Nanobody design against ribose 1,5-bisphosphate phosphokinase PhnN

The target is ribose 1,5-bisphosphate phosphokinase PhnN from Desulfovibrio.

Target sequence: MRGTLIYVMGPSGSGKDSLLSALRPRLRGLPVAFARRYISRPACAGGEQHMALSAGSILSMEAQGRLAMRWSSHGCQYGIGRSIDGSLEHGICVIVNGSRGYLPEALRRYPDLLPVLVEADPAILRQRLVARGREQGQDLEERLQRAPAPLPATALERLVRIDNSGKLAAAVHILENVVRAVLPHSVADASRGTQGSAA

Starting nanobody, numbered sequentially along the chain: EVQLVESGGGLVQAGGSLRLSCAASGRTDSTYGMGWFRQAPGKERTFVARIRWSSGSTYYADSVKGRFTISRDNAKNTVYLQMNSLKPEDTAIYYCAASVNASRRAIFAYWGQGTQVTVSS

Here is the predicted structure of the unmutated complex.
Amino acid sequence: MRGTLIYVMGPSGSGKDSLLSALRPRLRGLPVAFARRYISRPACAGGEQHMALSAGSILSMEAQGRLAMRWSSHGCQYGIGRSIDGSLEHGICVIVNGSRGYLPEALRRYPDLLPVLVEADPAILRQRLVARGREQGQDLEERLQRAPAPLPATALERLVRIDNSGKLAAAVHILENVVRAVLPHSVADASRGTQGSAA
Amino acid sequence: EVQLVESGGGLVQAGGSLRLSCAASGRTDSTYGMGWFRQAPGKERTFVARIRWSSGSTYYADSVKGRFTISRDNAKNTVYLQMNSLKPEDTAIYYCAASVNASRRAIFAYWGQGTQVTVSS
């Protein structure tokens, strides 16, 4: 039985990285893996445990057929190694910290992936970006004005939305339940029930 | 966050009827449907019925089809399970759940604490 690829995306300020970091220990012992990202920025610059490689190295890995995914964002290259294919084939679910903009290509490569969007109320997003932008010296208004890429229709049909406006623990609990629901022998297996008559 | 509270469980004779209620509160606009699951002593939790918000479509496990009806009261954020022609095999803790995706293969991520239903022979 093939594992599910869980493709997690979310805007800056949504708390996606903190959510995934907090989720990891709750999934210990389950057939779930977090895909490591290769990123063309220093490893200590973000909140995740990625591998820092030059942009050239990431592009070279792609040319050699060693990447399952590659995209560029905010001047950086991102890569996901092909090891996730082996994991999926062995029934291990794989969580990818992905990009909204790359989702159409990700769906072309992995048509059965589960798209997950981490979001927060606009006021909370602004508040978080203001705090982070001041520390990082970034132009907050330019980041707030950037329109998000449209989601493919097939993704919208299957999309899971995770509200991360409140306590992190609440969002982690919901995402943990989502992950557990797509594992073998889950309660969601009850989808084998027949469709009832329209009442 | 969404909170789900079941009510309406109890003891009933075989052949009788019972109506379960599930009241949803909080950010209910983040849900796409609700359903009922049940867990008999020593057994796995199994699907009973669900309803989708977008279409009103209902789905039932074979074991309850024709006897149980799921319905919704949008004004009260409440879902009901009407259980008729009850059998001792229907004895279980009944759990309400809410889905977080719109597809027919629902993912239930919100759960209530359950309500006991006991059907005596």
């Amino acid at each position: 039985m093939r594992g599910t690829l869980i493709y997690v995306m979310g805007p800056s300020g949504s708390g996606k990285d903190s959510l995934l970091s907090a989720l990891r220990p709750r999934l210990r012992g389950l057939p779930v893996a977090f895909a490591r990202r290769y990123i063309s920025r220093p490893a200590c610059a973000g909140g995740e445990q990625h591998m820092a490689l030059s942009a050239g190295s990431i592009l070279s890995m792609e040319a050699q057929g060693r990447l399952a995914m590659r995209w560029s964002s905010h001047g950086c290259q991102y890569g996901i190694g092909r090891s996730i294919d082996g994991s999926l084939e062995h029934g291990i679910c794989v969580i990818v910290n992905g990009s909204r903009g790359y989702l159409p290509e990700a769906l072309r490569r992995y048509p059965d992936l589960l798209p997950v969007l981490v979001e927060a109320d606009p006021a909370i997003l602004r508040q978080r970006l203001v705090a982070r932008g001041r520390e990082q010296g970034q132009d907050l208004e330019e980041r707030l004005q950037r329109a998000p890429a449209p989601l493919p229709a097939t993704a919208l049909e299957r999309l899971v939305r995770i509200d991360n406006s409140g306590k992190l623990a609440a969002a982690v609990h919901i995402l943990e339940n989502v992950v557990r629901a797509v594992l073998p022998h889950s309660v969601a297996d009850a989808s084998r029930g027949t469709q009832g008559s329209a009442a | 966050e969404v909170q789900l509270v079941e009510s309406g469980g109890g003891l009933v004779q075989a052949g009788g009827s019972l109506r379960l209620s599930c009241a949803a509160s909080g950010r209910t606009d983040s849900t796409y449907g609700m359903g009922w699951f049940r867990q008999a002593p020593g057994k796995e939790r199994t699907f009973v019925a669900r309803i989708r918000w977008s279409s009103g479509s209902t789905y039932y496990a074979d074991s309850v089809k024709g006897r149980f009806t799921i319905s919704r009261d949008n004004a009260k954020n409440t879902v009901y399970l009407q259980m008729n022609s009850l059998k001792p095999e229907d004895t279980a803790i009944y759990y309400c759940a809410a889905s977080v995706n719109a597809s027919r293969r629902a993912i239930f991520a919100y759960w209530g604490q359950g309500t006991q239903v006991t059907v005596s022979s």

All structures and changes in binding described here are computed predictions, not laboratory measurements.

The first candidate, Ile107→Leu in the nanobody's CDR3, is disfavored by the calculation against the starting design. Isoleucine packs against the target's Leu114, Val178 and Val182. Leucine keeps Leu114 and Val182 but trades Val178 for Ala181, and the pose shifts. The two side chains are equally large and similarly hydrophobic, so this patch probably discriminates by shape. The starting design remains the baseline, the best design so far, on which each candidate is built and against which it is judged.

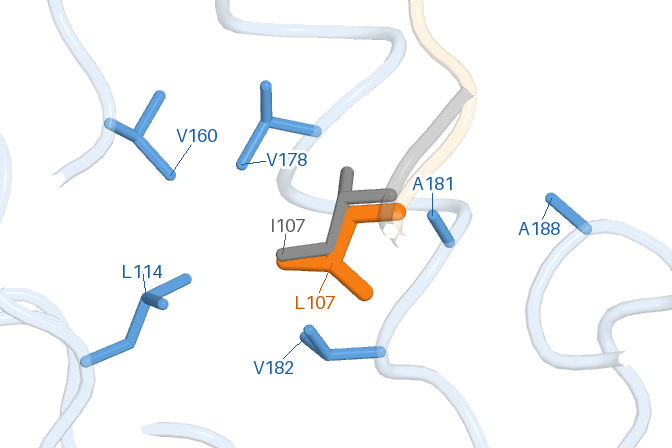
Ile107→Leu near the target's Leu114, Val178, Ala181 and Val182, with the old side chain in gray, the new one in orange and target residues in blue. Throughout, dashed lines are the polar contacts of just the one model drawn; the description keeps to bonds found in a majority of the models.

Asn101→Ser/Tyr110→Leu, both in CDR3, makes the nanobody more likely to bind, by the model. Asn101 only grazes the target's Arg158, Leu159 and Val160, whereas the shorter serine hydrogen-bonds to the Arg158 backbone. Leu110 rests on the target's helical Ile174, as the tyrosine did. The pose shifts and CDR1 engages further: Arg27 hydrogen-bonds to the target's Ser165, while Asp29 makes a backbone hydrogen bond to its Arg161 and Ser30 packs against that same arginine. Val100 loses its packing on the target's Val160. Neither mutation can be credited alone, and both enter the new baseline.

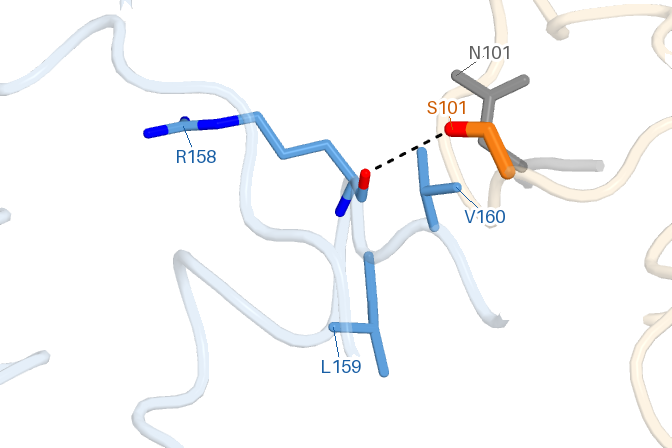
Asn101→Ser beside the target's Arg158, Leu159 and Val160.

The calculation strongly disfavors Ser101→His/Arg104→Thr in CDR3. Histidine keeps the hydrogen bond to the target's Arg158 backbone and packs against Leu114, Arg158 and Val160, while Thr104 scarcely reaches the target's Ala199, on which the arginine rested. The nanobody moves, and its Glu1, Arg27 and Tyr32 lose contacts with the target's Ala170, Ser165 and Arg161, respectively. Added local packing may come at the expense of the wider fit, though either mutation could be responsible.

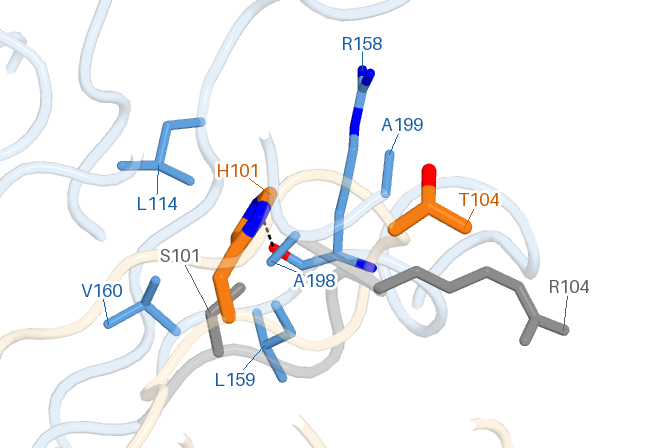
Ser101→His/Arg104→Thr with the target's Leu114, Arg158, Val160 and Ala199.

With Asp29→Glu/Ala109→Asn, the nanobody is much less likely to bind, by the model. In the baseline, Asp29 in CDR1 and Ala109 in CDR3 make backbone hydrogen bonds to the target's Arg161 and Asn177, respectively. The candidate has no reliable pose from which to read new contacts. Both side chains grow, and asparagine may be too large or polar so close to the target's helix, but the effects cannot be separated.

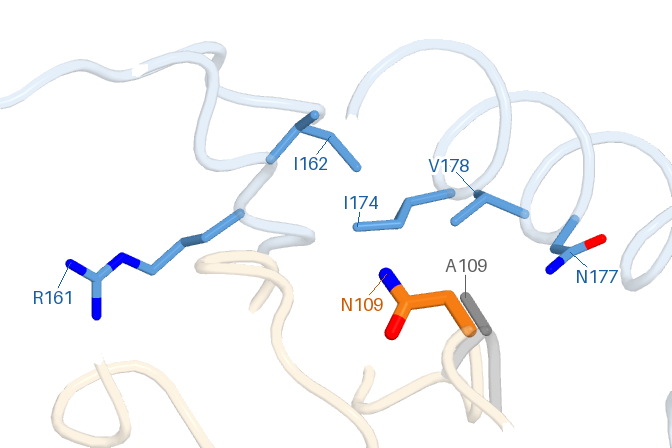
Ala109→Asn laid onto the baseline pose, near the target's Ile174, Asn177 and Val178.

Arg105→Glu/Ile107→Arg in CDR3 is also heavily disfavored by the calculation, which cannot place the candidate with confidence. Arg105 has only a glancing contact with the target's Gln195, but Ile107 sits against its Leu114 and Val178. Putting a charge on that hydrophobic patch is a plausible cause, although the charge reversal at 105 may contribute.

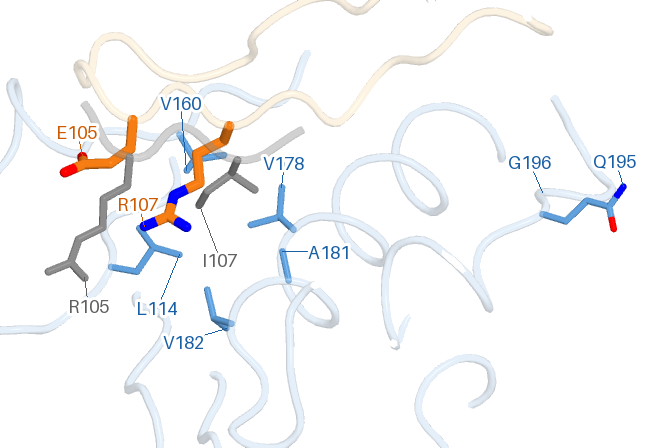
Arg105→Glu/Ile107→Arg with the target's Leu114, Val178, Val182 and Gln195.

Ala102→Tyr in CDR3 leaves the nanobody less likely to bind, by the model. Alanine packs on the target's Arg158 and pairs backbone to backbone with Leu159. Tyrosine does neither and leans on Glu157 instead. In the shifted pose, the nanobody's Arg27 gives up the target's Asp121 and Ser165 for a salt bridge with Glu119, and Glu1 leaves Ala170. New contacts from Tyr32 to the target's Leu159 backbone and from Val100 to its Val160 apparently do not compensate.

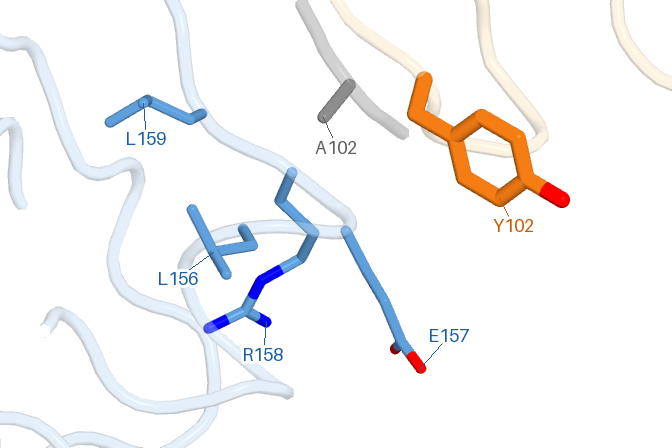
Ala102→Tyr beside the target's Glu157, Arg158 and Leu159.

Ala102→Val is likewise disfavored by the calculation. Valine preserves the backbone pairing with the target's Leu159, but packs on Glu157 and Leu159 in place of Arg158. The pose moves, costing Arg27 its bond to the target's Ser165, and Asp29 and Ser30 their contacts with Arg161. Since both larger residues lose the Arg158 packing and disturb CDR1, alanine's small size seems to matter here.

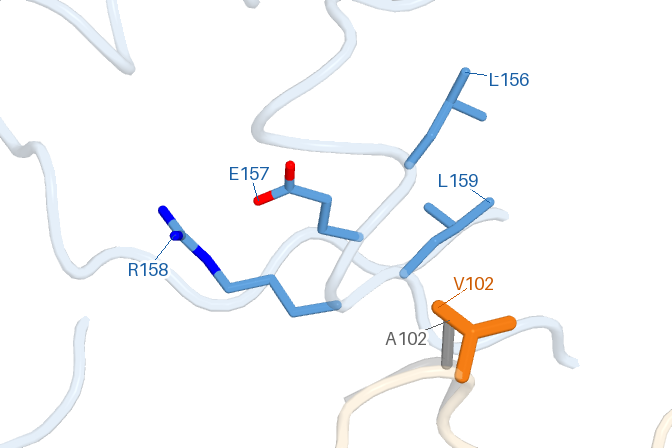
Ala102→Val beside the target's Glu157, Arg158 and Leu159.

By the model, Val100→Trp/Ile107→Leu in CDR3 is far less likely to bind than the baseline, and no dependable pose emerges. Val100 pairs its backbone with the target's strand at Arg161, where a bulky indole could hold the chains apart. Leucine at 107, which replaces the isoleucine on the target's Leu114 and Val178, was already disfavored in the starting design, so tryptophan may not be the only problem.

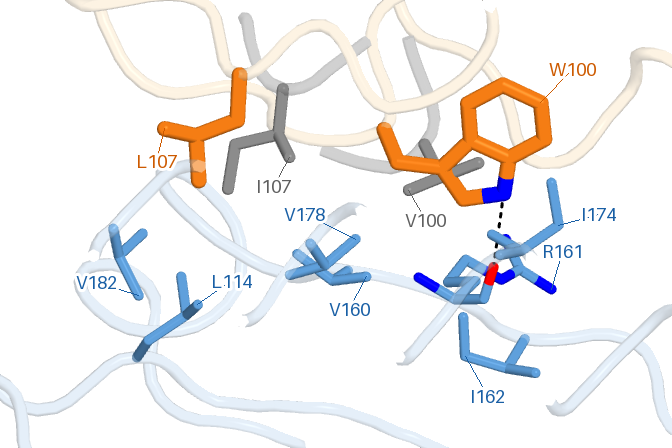
Val100→Trp/Ile107→Leu with the target's Leu114, Val160, Arg161 and Val178.

The CDR1 mutation Tyr32→Gln is disfavored by the calculation. The tyrosine packs against the target's Arg161, while glutamine finds no lasting contact. As the pose shifts, Asp29 and Val100 also lose their backbone bonds to Arg161, and Arg27 loses the target's Ser165. Framework Phe37 and Val100 gain packing on the target's Val187 and Val160, respectively. An aromatic ring is a good surface for an arginine to lie against, and this one may steady the neighboring contacts.

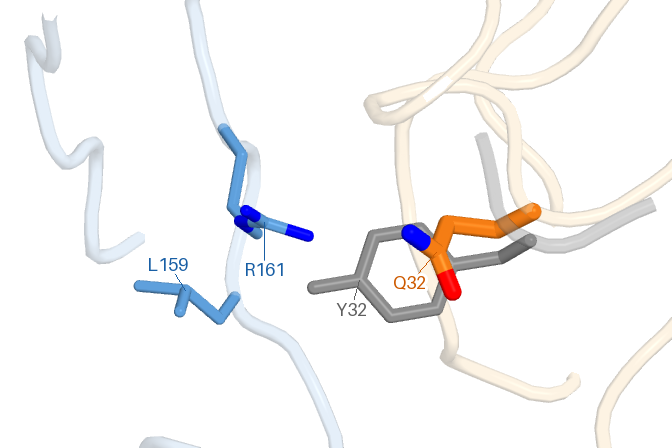
Tyr32→Gln near the target's Leu159 and Arg161.

Ser101→Tyr makes binding much less likely, by the model. The serine hydrogen-bonds to the target's Arg158 backbone, whereas the tyrosine candidate cannot be reliably positioned at all. A large ring probably does not fit where CDR3 runs so close to the target's main chain.

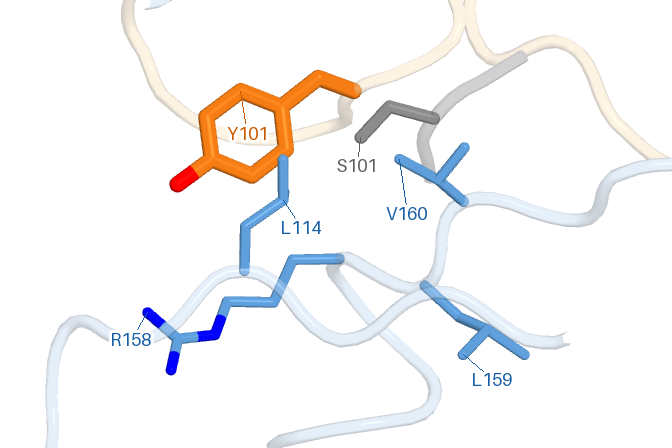
Ser101→Tyr among the target's Leu114, Arg158, Leu159 and Val160.

For Val100→Tyr/Phe108→Gln in CDR3, the result is again strongly disfavored by the calculation, with no trustworthy pose. In the baseline, Val100 pairs with the target's Arg161 backbone and Phe108 only brushes its Ser191. Both candidates with an aromatic residue at 100 fare badly, which suggests limited room, but each carries a second mutation, and Phe108 might help shape the loop.

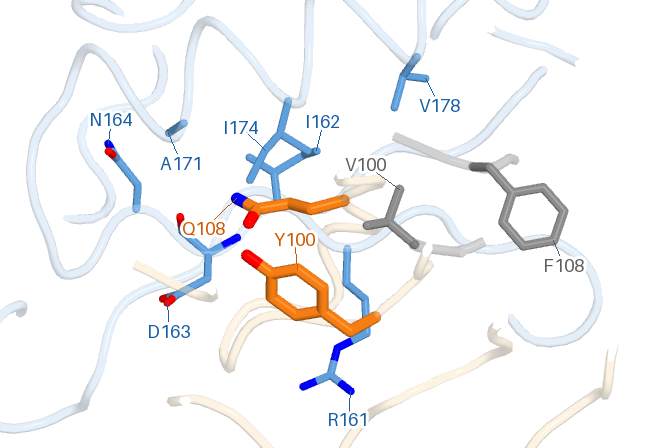
Val100→Tyr/Phe108→Gln laid onto the baseline pose, near the target's Arg161, Ile162, Ile174 and Val178.

Ala109→Leu is far less likely to bind, by the model, and its placement is uncertain. Alanine's backbone hydrogen bond to the target's Asn177 holds this part of CDR3 close to the helix. Hydrophobic leucine fares badly here, as polar asparagine did alongside another mutation, so size is the likelier obstacle.

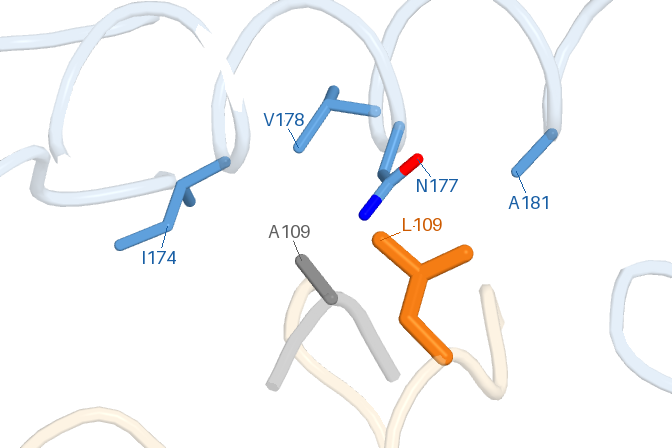
Ala109→Leu beside the target's Ile174, Asn177, Val178 and Ala181.

The calculation disfavors Ala106→Lys in CDR3 by a wide margin. Alanine lightly touches the target's Gln195, and lysine just as lightly touches Ala198, so the local contacts explain little. The visible loss is elsewhere: the pose shifts, and the nanobody's Ser30, Tyr32 and Val100 all lose contacts with the target's Arg161.

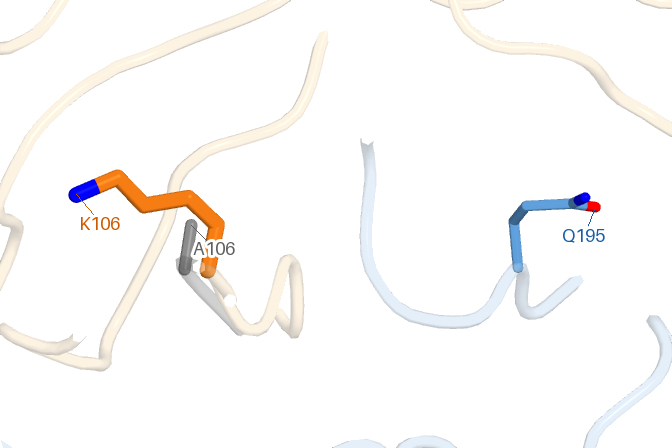
Ala106→Lys near the target's Gln195.

With Ser101→Ile, binding is much less likely, by the model. Isoleucine packs on the target's Arg158 but has no hydroxyl to bond to its backbone. In the altered pose, Val100, Ile107 and Ala109 gain packing on the target's Val160, Val182 and Val178, respectively, while Glu1, Arg27 and Asp29 lose contacts with its Ala170, Ser165 and Arg161. Extra hydrophobic contact seems a poor exchange for the original seating of the loops.

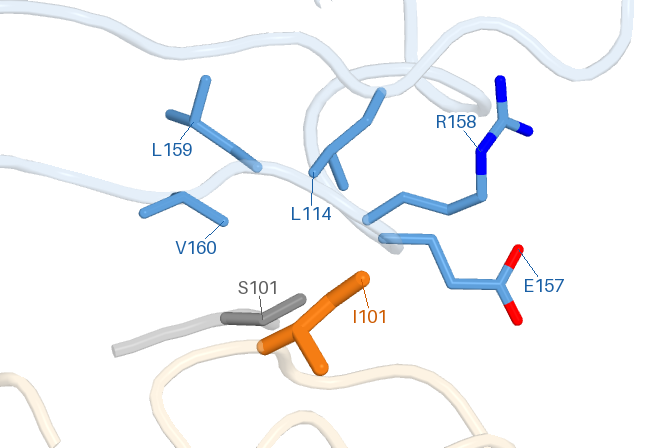
Ser101→Ile among the target's Leu114, Arg158, Leu159 and Val160.

Leu110→Ala is strongly disfavored by the calculation. Leucine packs on the target's Ile174, which alanine hardly reaches, and the pose shifts. Unlike its neighbor at 109, this position appears to need enough hydrophobic bulk to span the gap to the helix.

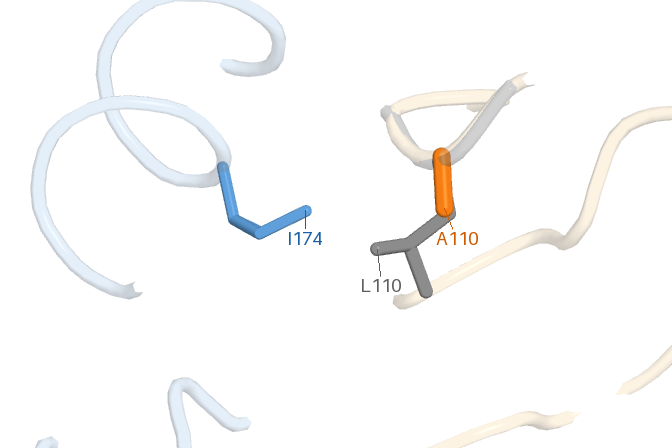
Leu110→Ala opposite the target's Ile174.

Ser101→Arg/Leu110→Tyr is much less likely to bind, by the model, and yields no convincing pose. It replaces the serine bonded to the target's Arg158 backbone and the leucine on its Ile174. Tyrosine packed on Ile174 in the starting design, so suspicion falls mainly on the long, positively charged side chain beside Arg158, though this pair does not isolate it.

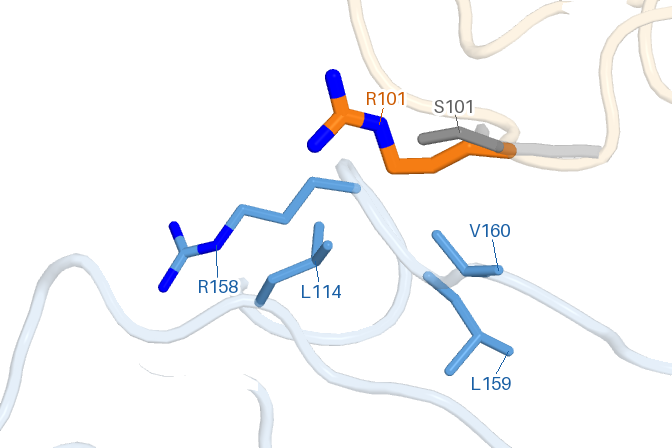
Ser101→Arg laid onto the baseline pose, near the target's Leu114, Arg158, Leu159 and Val160.

Ser101→Asp is disfavored by the calculation, though less severely than tyrosine or isoleucine at this position. Aspartate packs on the target's Val160 and loses the hydrogen bond to the Arg158 backbone. Its modest size may limit the disruption, but a carboxylate cannot donate a hydrogen bond as serine can, and it is a poor partner for valine.

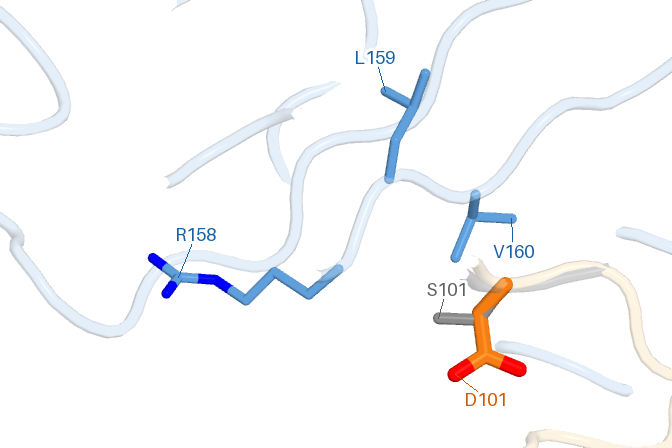
Ser101→Asp beside the target's Arg158, Leu159 and Val160.

Leu110→Ile is favored by the calculation. Both residues pack on the target's Ile174, so the contacts do not explain the gain. Isoleucine keeps the hydrophobic bulk that alanine lacks, and its branching close to the backbone may improve the fit or steady the end of CDR3. The mutation is carried into the baseline.

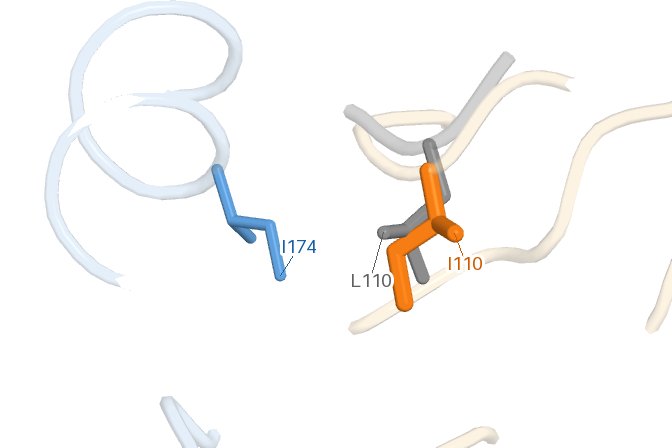
Leu110→Ile opposite the target's Ile174.

This baseline is the best design overall. It differs from the start by Asn101→Ser/Tyr110→Ile, has a confidently predicted interface and is far more likely to bind, by the model.

Final sequence: EVQLVESGGGLVQAGGSLRLSCAASGRTDSTYGMGWFRQAPGKERTFVARIRWSSGSTYYADSVKGRFTISRDNAKNTVYLQMNSLKPEDTAIYYCAASVSASRRAIFAIWGQGTQVTVSS

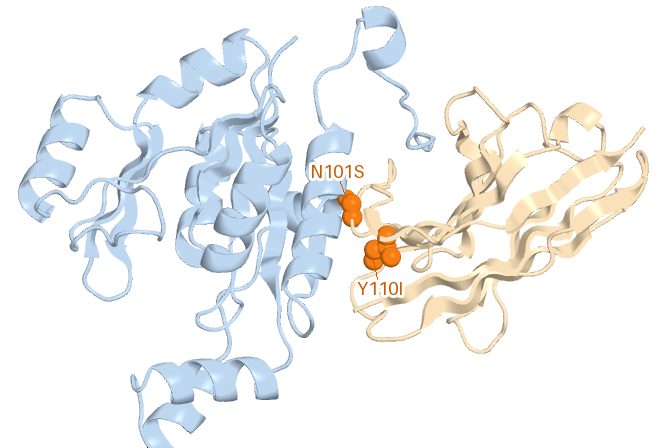
The whole final complex, with the target in pale blue, the nanobody in pale orange and the side chains that differ from the start as orange spheres.

The predictions favor a binder that lays CDR3 closely along the target's residues 157 to 161. The nanobody's Val100, Ala102 and Ser103 pair their backbones with the target's Arg161, Leu159 and Glu157, respectively, and Ser101 hydrogen-bonds to the Arg158 backbone. Compact side chains suit this stretch, especially serine at 101 and alanine at 102. CDR1 supports it, with Asp29, Ser30 and an aromatic Tyr32 gathered around the target's Arg161, and a positively charged Arg27 forming salt bridges to its Asp121 and Asp163.

On the neighboring hydrophobic surface, the model prefers isoleucine at 107 against the target's Leu114 and Val178, and isoleucine at 110 against its Ile174. Between them, a small alanine at 109 lets the backbone bond to the target's Asn177.

The changes to avoid, by these predictions, are larger side chains at 101, 102 and 109, lysine at 106, leucine at 107, loss of the ring at 32 and trimming 110 to alanine. Aromatic residues at 100 and a charge at 107 also look unfavorable, though they appear only alongside other mutations. Added packing is repeatedly disfavored when it comes with a shift that loosens CDR1 from the target.